Fitting a minibinder to a mixed hydrophobic and charged site on a phage tail protein

This site on a phage tail protein posed an awkward chemical problem: leucines and aromatic rings lay among acidic and basic side chains, spread across helices and loops. A binder had to cover greasy surface without burying charges or backbone groups that lacked a partner. All structures and binding outcomes described here were computed, so none should be taken as a laboratory measurement.

Target sequence: MNIKVNPGALRAAILNPLAGWRHELVPMPEWGDVTVAVREPLLGDRAFWLEPLRLAAGVEVGDDEETARAKYEKLGQEVHQMAYARLFVRVLFTESAEGWQREFKDGDAEAVATVYGVAHDRIVSKAIEIGKLNFDPEDEGKKPSAETPISGSN

Starting minibinder, 68 residues: MDFFFLFFSKKEREQAPEVAEEIEKIGIKLNLSLYTYKQLVKFLIKNGGNPEKIDEALEKAEKIARER

Co-folded model of the target and the binder:
């Protein structure tokens, strides 16, 4: 029972930035049939993704949901696309000889925003879906992941 | 539709400035998923923003991070 250890594969496993979080492999025909990995958003991603959007809209802590939504809806499409591009650069991973890694840096969000389209939106939507962030918790038929073992013994 | 509003009601956001900021700093340090952070904040709000429950929430966050 000898398991052959490949040094590159071991390094990739140790440094795997997707381990411990929900992620899915997504084939992208638009990008030459590459398969990418999409990871659920992390808490740190929220600050990068949403806080500039909140500041641009002027949403305040005391705003009710209707008021906050109206403020966000007044933002131009360019601001919304920038927010989506910021999430995109955080959740898109590609595989190299060294393993999975983010393809884009935070500073690349502006460039992504200028070309943002259906393919990018599919990645962002997948990340939000994986993270269970588009569900209304008042829908009692949809159980949050908190009811499933996070430690994974099941 | 903006995703932010699916997590928190107005009541939850009004309690968030003090509790969420402290939990958010720790959650970022622990590299928590956004989903896990949302569940911890809902737990604290369900318990009336009770400061004694903050320690319990942090203990849960540390357990989740350790088990990753």
């Amino acid at each position: 029972m000898n398991i052959k250890v490949n040094p590159g594969a071991l390094r990739a496993a140790i440094l795997n930035p997707l381990a411990g979080w929900r992620h899915e492999l997504v084939p992208m025909p638009e990008w030459g049939d590459v398969t990418v990995a999409v990871r659920e958003p992390l808490l740190g991603d929220r600050a990068f993704w949403l806080e500039p959007l909140r500041l641009a809209a002027g949403v305040e802590v005391g705003d009710d949901e209707e008021t906050a939504r109206a403020k966000y809806e007044k933002l131009g499409q360019e601001v919304h696309q920038m927010a989506y591009a910021r999430l995109f650069v955080r959740v898109l991973f590609t595989e190299s000889a060294e393993g999975w890694q983010r393809e884009f840096k935070d500073g690349d969000a502006e460039a992504v925003a200028t070309v943002y389209g259906v393919a990018h939106d599919r990645i962002v939507s997948k990340a939000i879906e994986i993270g269970k962030l588009n569900f209304d918790p008042e829908d009692e038929g949809k159980k949050p992941s908190a009811e499933t073992p996070i430690s994974g013994s099941n | 539709m903006d995703f932010f509003f699916l997590f928190f009601s107005k009541k939850e956001r009004e309690q968030a400035p003090e509790v969420a900021e402290e939990i958010e700093k720790i959650g970022i340090k622990l590299n928590l998923s956004l989903y896990t952070y949302k569940q911890l904040v809902k737990f604290l709000i369900k318990n009336g923003g009770n400061p004694e429950k903050i320690d319990e929430a942090l203990e849960k966050a540390e357990k989740i991070a350790r088990e990753r």

Each round mutated the incumbent, meaning the best design up to that point, and was judged against it. All mutations were in the binder.

1. The binder bearing I28F and N31F was predicted to stick to the target worse than the starting design. Both positions lay in a loop, where Ile28 had rested against target Leu43, and Asn31 had touched target Trp21 and hydrogen-bonded to it through its own backbone. The variant had no reliable bound structure. The added rings may have crowded this loop, though neither was tested alone.

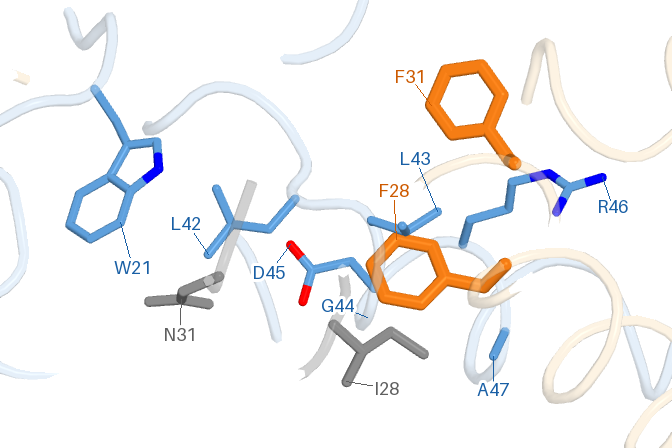
I28F and N31F near target Trp21 and Leu43, overlaid on the earlier pose, with old side chains gray, new ones orange and target residues blue. Dashes in these pictures mark polar contacts in a single prediction; only those that persist from model to model count as bonds in the text.

2. The S33I variant was expected to lose affinity for the target. Ser33, in the loop just before helix 3, had sat against target Glu40, and with isoleucine the binder could not be placed with confidence. A branched, greasy side chain was plausibly a poor substitute for a small hydroxyl beside a carboxylate.

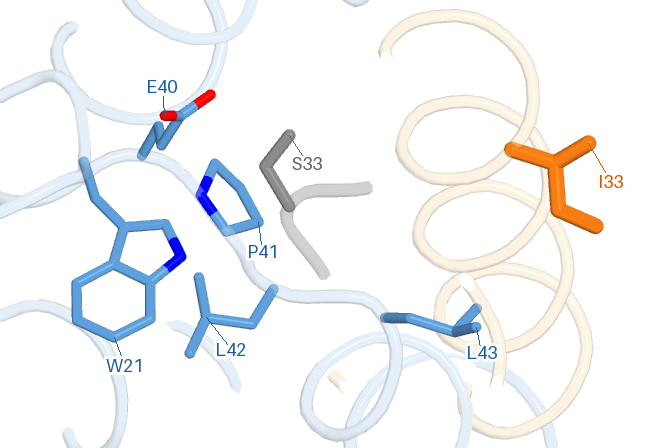
S33I overlaid on the earlier pose, near target Trp21, Glu40 and Pro41.

3. Versus the incumbent, the F5W and L6F variant was modelled as about an equally good binder. Neither helix 1 position had held a steady contact. Trp5 still made none, while Phe6 only grazed target Leu50 and Leu133. The binder shifted, and its Lys10 left target Asp64. The extra aromatic surface apparently found little to cover, and the starting design stayed.

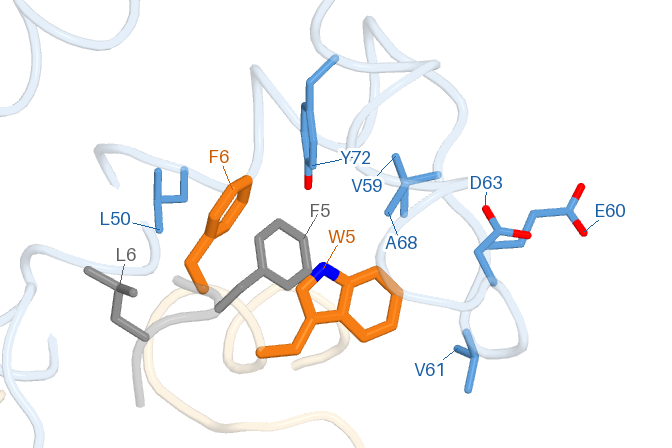
F5W and L6F near target Leu50 and Tyr72, with the old binder overlaid on the new pose.

4. The L6I variant was essentially no different from the incumbent in predicted binding. Isoleucine settled against target Tyr72, whereas leucine at this helix 1 position had lacked a regular partner. That contact brought no evident benefit, and the mutation was not kept.

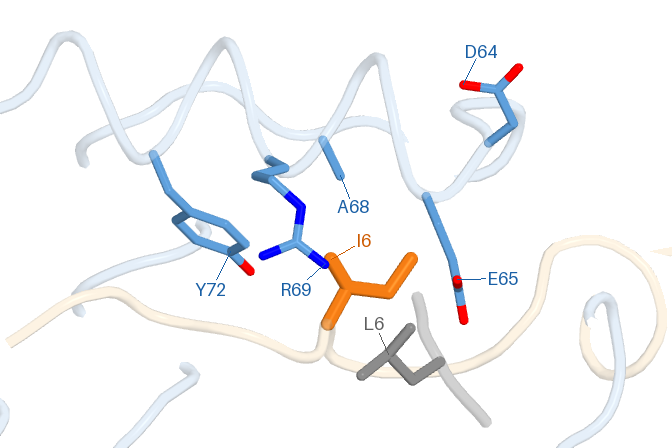
L6I near target Glu65, Arg69 and Tyr72, with the old binder overlaid on the new pose.

5. F4T with S33K appeared, in the predictions, to impair binding. Phe4 in helix 1 had made no lasting contact, while loop residue Ser33 had touched target Glu40. Lysine might seem a natural partner for that acid, but no dependable complex emerged. As with isoleucine, size at position 33 may have been the trouble, although F4T could have contributed.

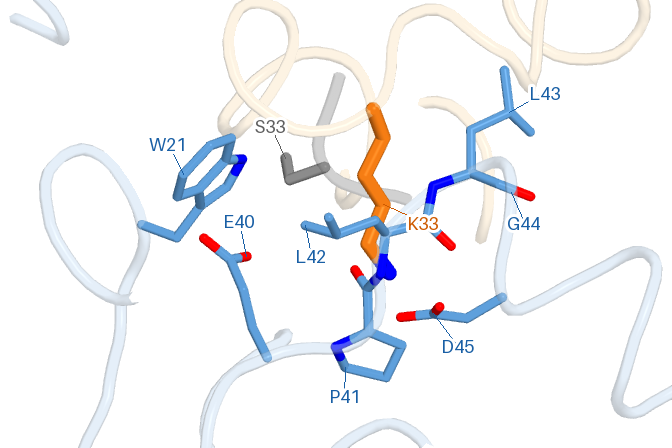
S33K overlaid on the earlier pose, near target Trp21, Glu40 and Asp45.

6. Computed scoring of Y37R against the target placed it below the incumbent. Tyr37 in helix 3 had lain against target Leu43, and the arginine variant's position was uncertain. A flat ring probably covered that leucine better than a flexible, charged side chain could.

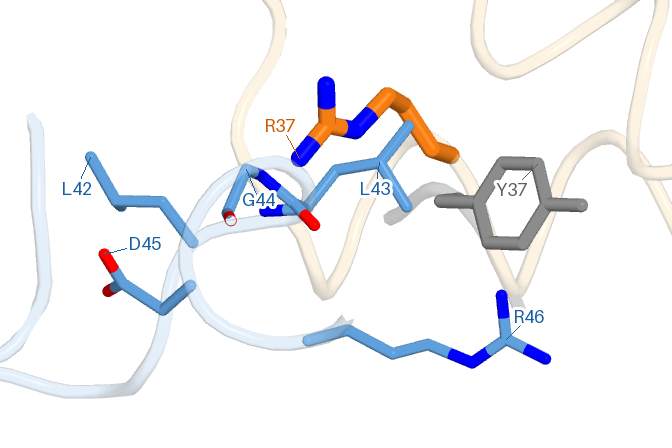
Y37R overlaid on the earlier pose, near target Leu43 and Arg46.

7. The binder bearing K29P was predicted to stick to the target better than the incumbent, and replaced it. Loop residue Lys29 had made no steady contact, and proline only brushed target Leu43. However, the binder shifted: its Phe3 met target Arg46 and its Phe7 met target Trp49 and Ile128, while its Lys10 left target Asp64. Proline restricts the backbone, so it may have favored a loop shape that brought the helix 1 rings onto the target.

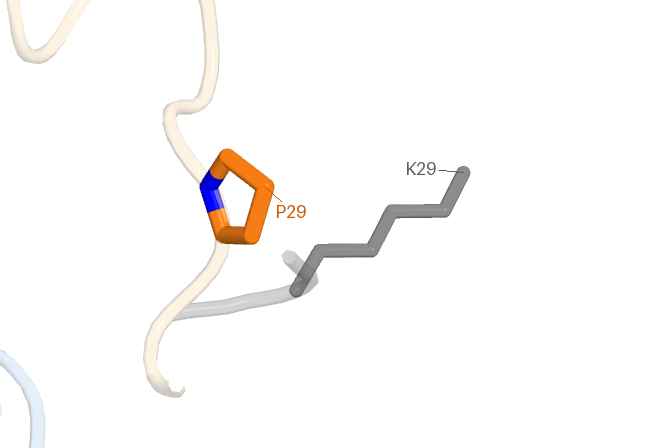
K29P, with no target residue close enough to be drawn.

8. The L6I variant, now carrying Pro29, was expected to lose affinity. In this incumbent, Leu6 had lightly touched target Leu50 and Asn134, and isoleucine left the binding mode unresolved. Such faint contacts hardly explained the loss, but a swap that was neutral in round 4 evidently depended on its surroundings.

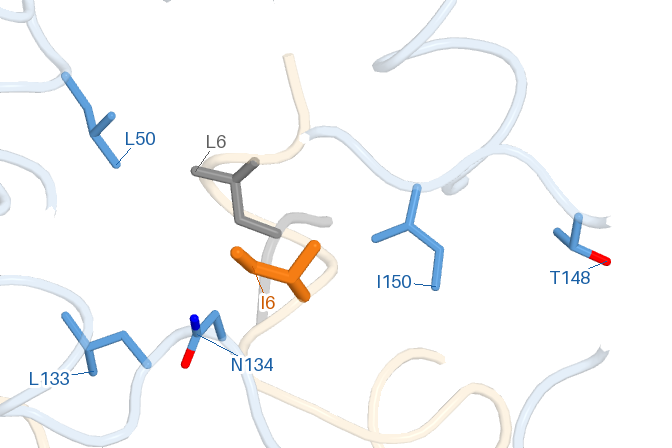
L6I near target Leu50, Leu133 and Asn134.

9. Versus the incumbent, the L6I and K38F variant was predicted to be by far the weaker binder. Lys38 in helix 3 had donated a hydrogen bond to the backbone of target Leu133, which a phenyl ring cannot do, and Leu6 had skimmed target Leu50 and Asn134. No trustworthy complex was obtained. Since L6I alone had already hurt this background, the result said little about Phe38 by itself.

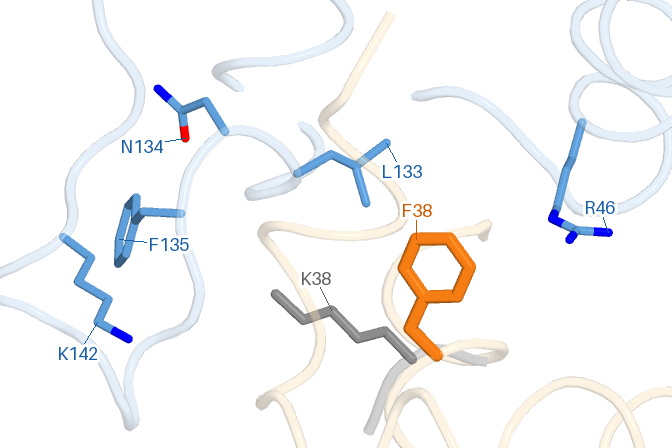
K38F near target Arg46, Leu133 and Asn134.

10. The A20M and K38F variant was modelled as a stronger binder than the incumbent, and both mutations were carried forward. Phe38 traded lysine's hydrogen bond for packing against target Arg46 and Leu133. In helix 2, Met20 just reached target Arg46, where alanine had had no steady partner. The binder moved, taking its Phe3 from target Arg46 and Leu50 to Trp49, Ile128 and Leu133, and its Asp2 away from target Tyr72. Better burial around target Leu133 was a plausible cause, but the credit belonged to the pair.

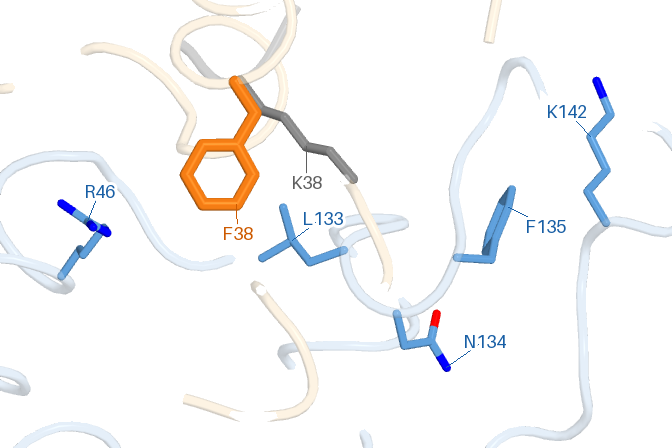
K38F with target Arg46, Leu133 and Phe135.

11. D2S with K42R appeared to impair predicted binding severely. Asp2, in the N-terminal loop, had no stable contact at this stage, whereas Lys42 in helix 3 had formed a salt bridge with target Asp136 and leaned on Pro137. The variant could not be reliably positioned. Arginine kept the charge, so its broader head may have fitted badly, but an effect of D2S could not be excluded.

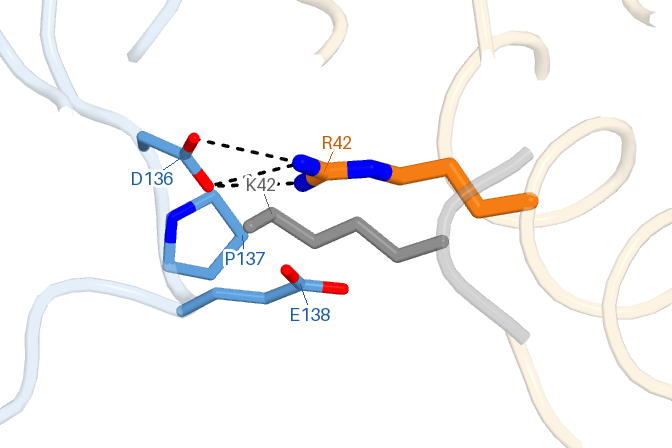
K42R near target Asp136, Pro137 and Glu138.

12. Computed scoring of K42E placed it far below the incumbent. The binder's salt-bridging lysine became an acid facing target Asp136 and Glu138, and no convincing bound arrangement remained. This single mutation isolated position 42, where attraction to the acidic loop had most likely turned into repulsion.

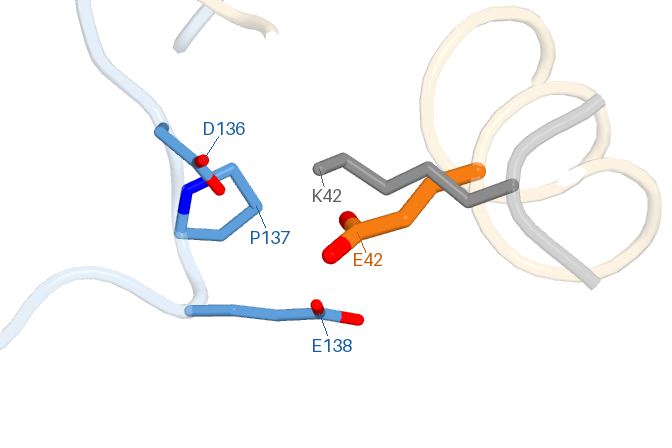
K42E overlaid on the earlier pose, near target Asp136, Pro137 and Glu138.

13. The binder bearing R13K and F38M was predicted to stick far worse than the incumbent. In helix 2, Lys13 preserved arginine's packing and salt bridge with target Glu65. Met38, however, lost the ring's hold on target Arg46 and Leu133. Binder Phe3 also left target Leu133, although binder Phe4 picked up target Leu50. The contacts pointed to the missing ring at position 38, though the two mutations were not separated.

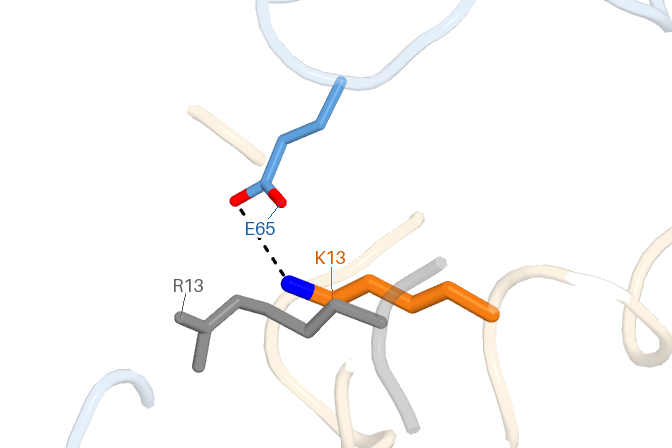
R13K beside target Glu65.

14. The L30Y variant was expected to gain affinity, and became the incumbent. Loop residue Leu30 had touched target Leu43 and Gly44, with a main-chain hydrogen bond to the latter, yet tyrosine made no steady contact. Binder Ile28 and Leu34 also came off target Leu43. In exchange, binder Asn31 met target Trp21, binder Ser33 met target Glu40, and binder Arg68 hydrogen-bonded to the backbone of target Gly131. The benefit seemed indirect, perhaps from a reseating of the loop.

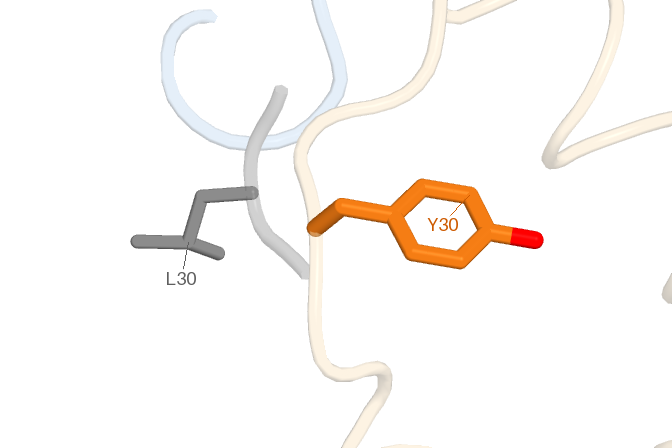
L30Y with the old binder overlaid on the new pose and no target residue near enough to draw.

15. Versus the incumbent, the Y37E variant was computed to be much the weaker binder. Tyr37 had still covered target Leu43, and with glutamate no well-defined complex was found. Both charges had now fared poorly at this helix 3 position, which suggested that losing the ring's nonpolar surface mattered whichever charge replaced it.

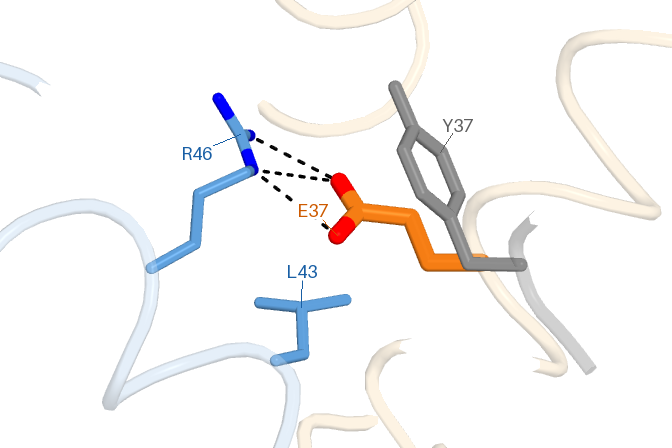
Y37E near target Leu43 and Arg46.

16. The L6I and I64K variant was predicted to be a stronger binder than the incumbent, and both mutations were kept. Leu6 had shared a main-chain hydrogen bond with target Asp136, whereas Ile6 nestled against target Asn134 and Phe135. Position 64 in helix 4 had no steady contact before or after. Binder Asp2 gained target Leu50, while binder Arg68 lost its backbone hydrogen bond to target Arg22. Isoleucine had different neighbors than in rounds 4 and 8, which may explain the different result, but I64K could also have helped indirectly.

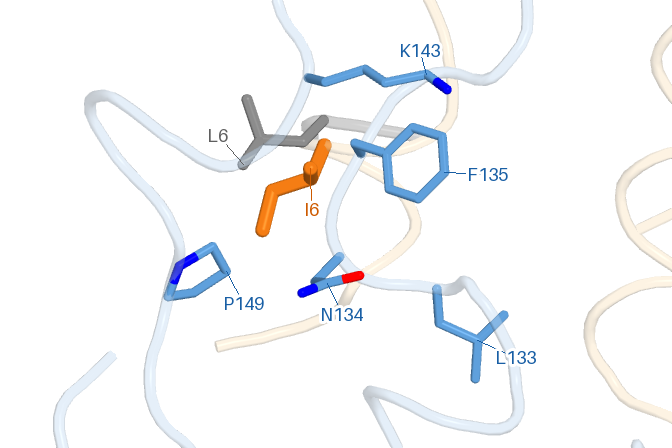
L6I near target Leu133, Asn134 and Phe135.

17. S9P with S33D appeared to impair modelled binding greatly. Both serines sat in loops, Ser9 just reaching target Asp136 and Ser33 lying against target Trp21 and Glu40. The variant's placement was unreliable. Aspartate may have been repelled by target Glu40, and proline may have bent the loop after helix 1. Every replacement tried at position 33 was also larger than serine, consistent with a tight space.

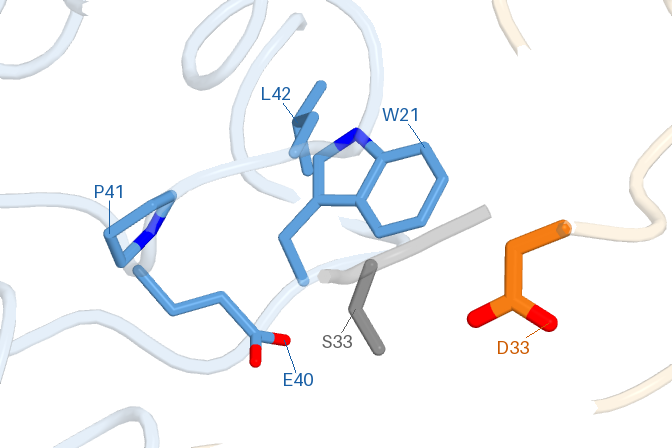
S33D overlaid on the earlier pose, near target Trp21, Glu40 and Pro41.

The best design overall was the round 16 variant, carrying L6I, A20M, K29P, L30Y, K38F and I64K. It was predicted to bind far better than the start, with a confidently modelled interface.

Final sequence: MDFFFIFFSKKEREQAPEVMEEIEKIGIPYNLSLYTYFQLVKFLIKNGGNPEKIDEALEKAEKKARER

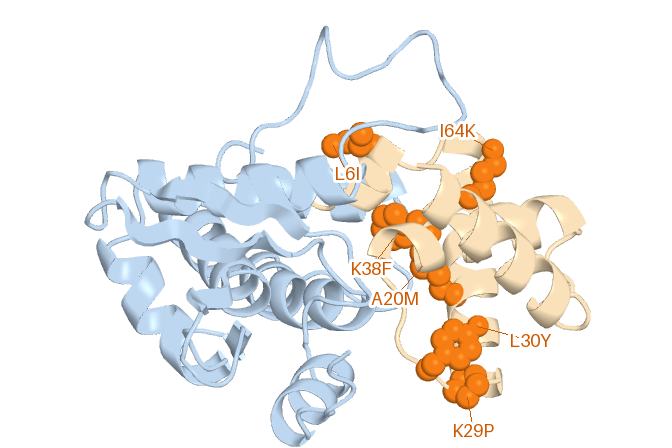
The whole final complex, with the target pale blue, the binder pale orange and side chains that differ from the start as orange spheres.

The predictions favored a hydrophobic center around target Leu133, covered by binder Phe3, Phe7, Leu34 and Phe38, with Phe3 also reaching target Trp49 and Ile128. They favored aromatic rings at binder positions 37 and 38, the first over target Leu43 and the second against target Arg46 and Leu133. Nearby, binder Leu32 and Leu34 made main-chain hydrogen bonds to target Leu43 and Pro41, and a small serine was preferred between them.

Around that center, the favored design matched target acids with basic side chains: binder Lys42 with Asp136 and Glu138, binder Lys46 with Glu138, binder Arg13 with Glu65, and binder Arg68 with Glu40. Binder Pro29 and Tyr30 were preferred despite little direct contact, while isoleucine at position 6 depended on the rest of the design. The predictions argued against a charge at binder position 37, an acid at 42 and extra bulk at 33. Less certainly, because these came in paired mutations, they also argued against arginine at 42, methionine at 38 and phenylalanines at 28 and 31.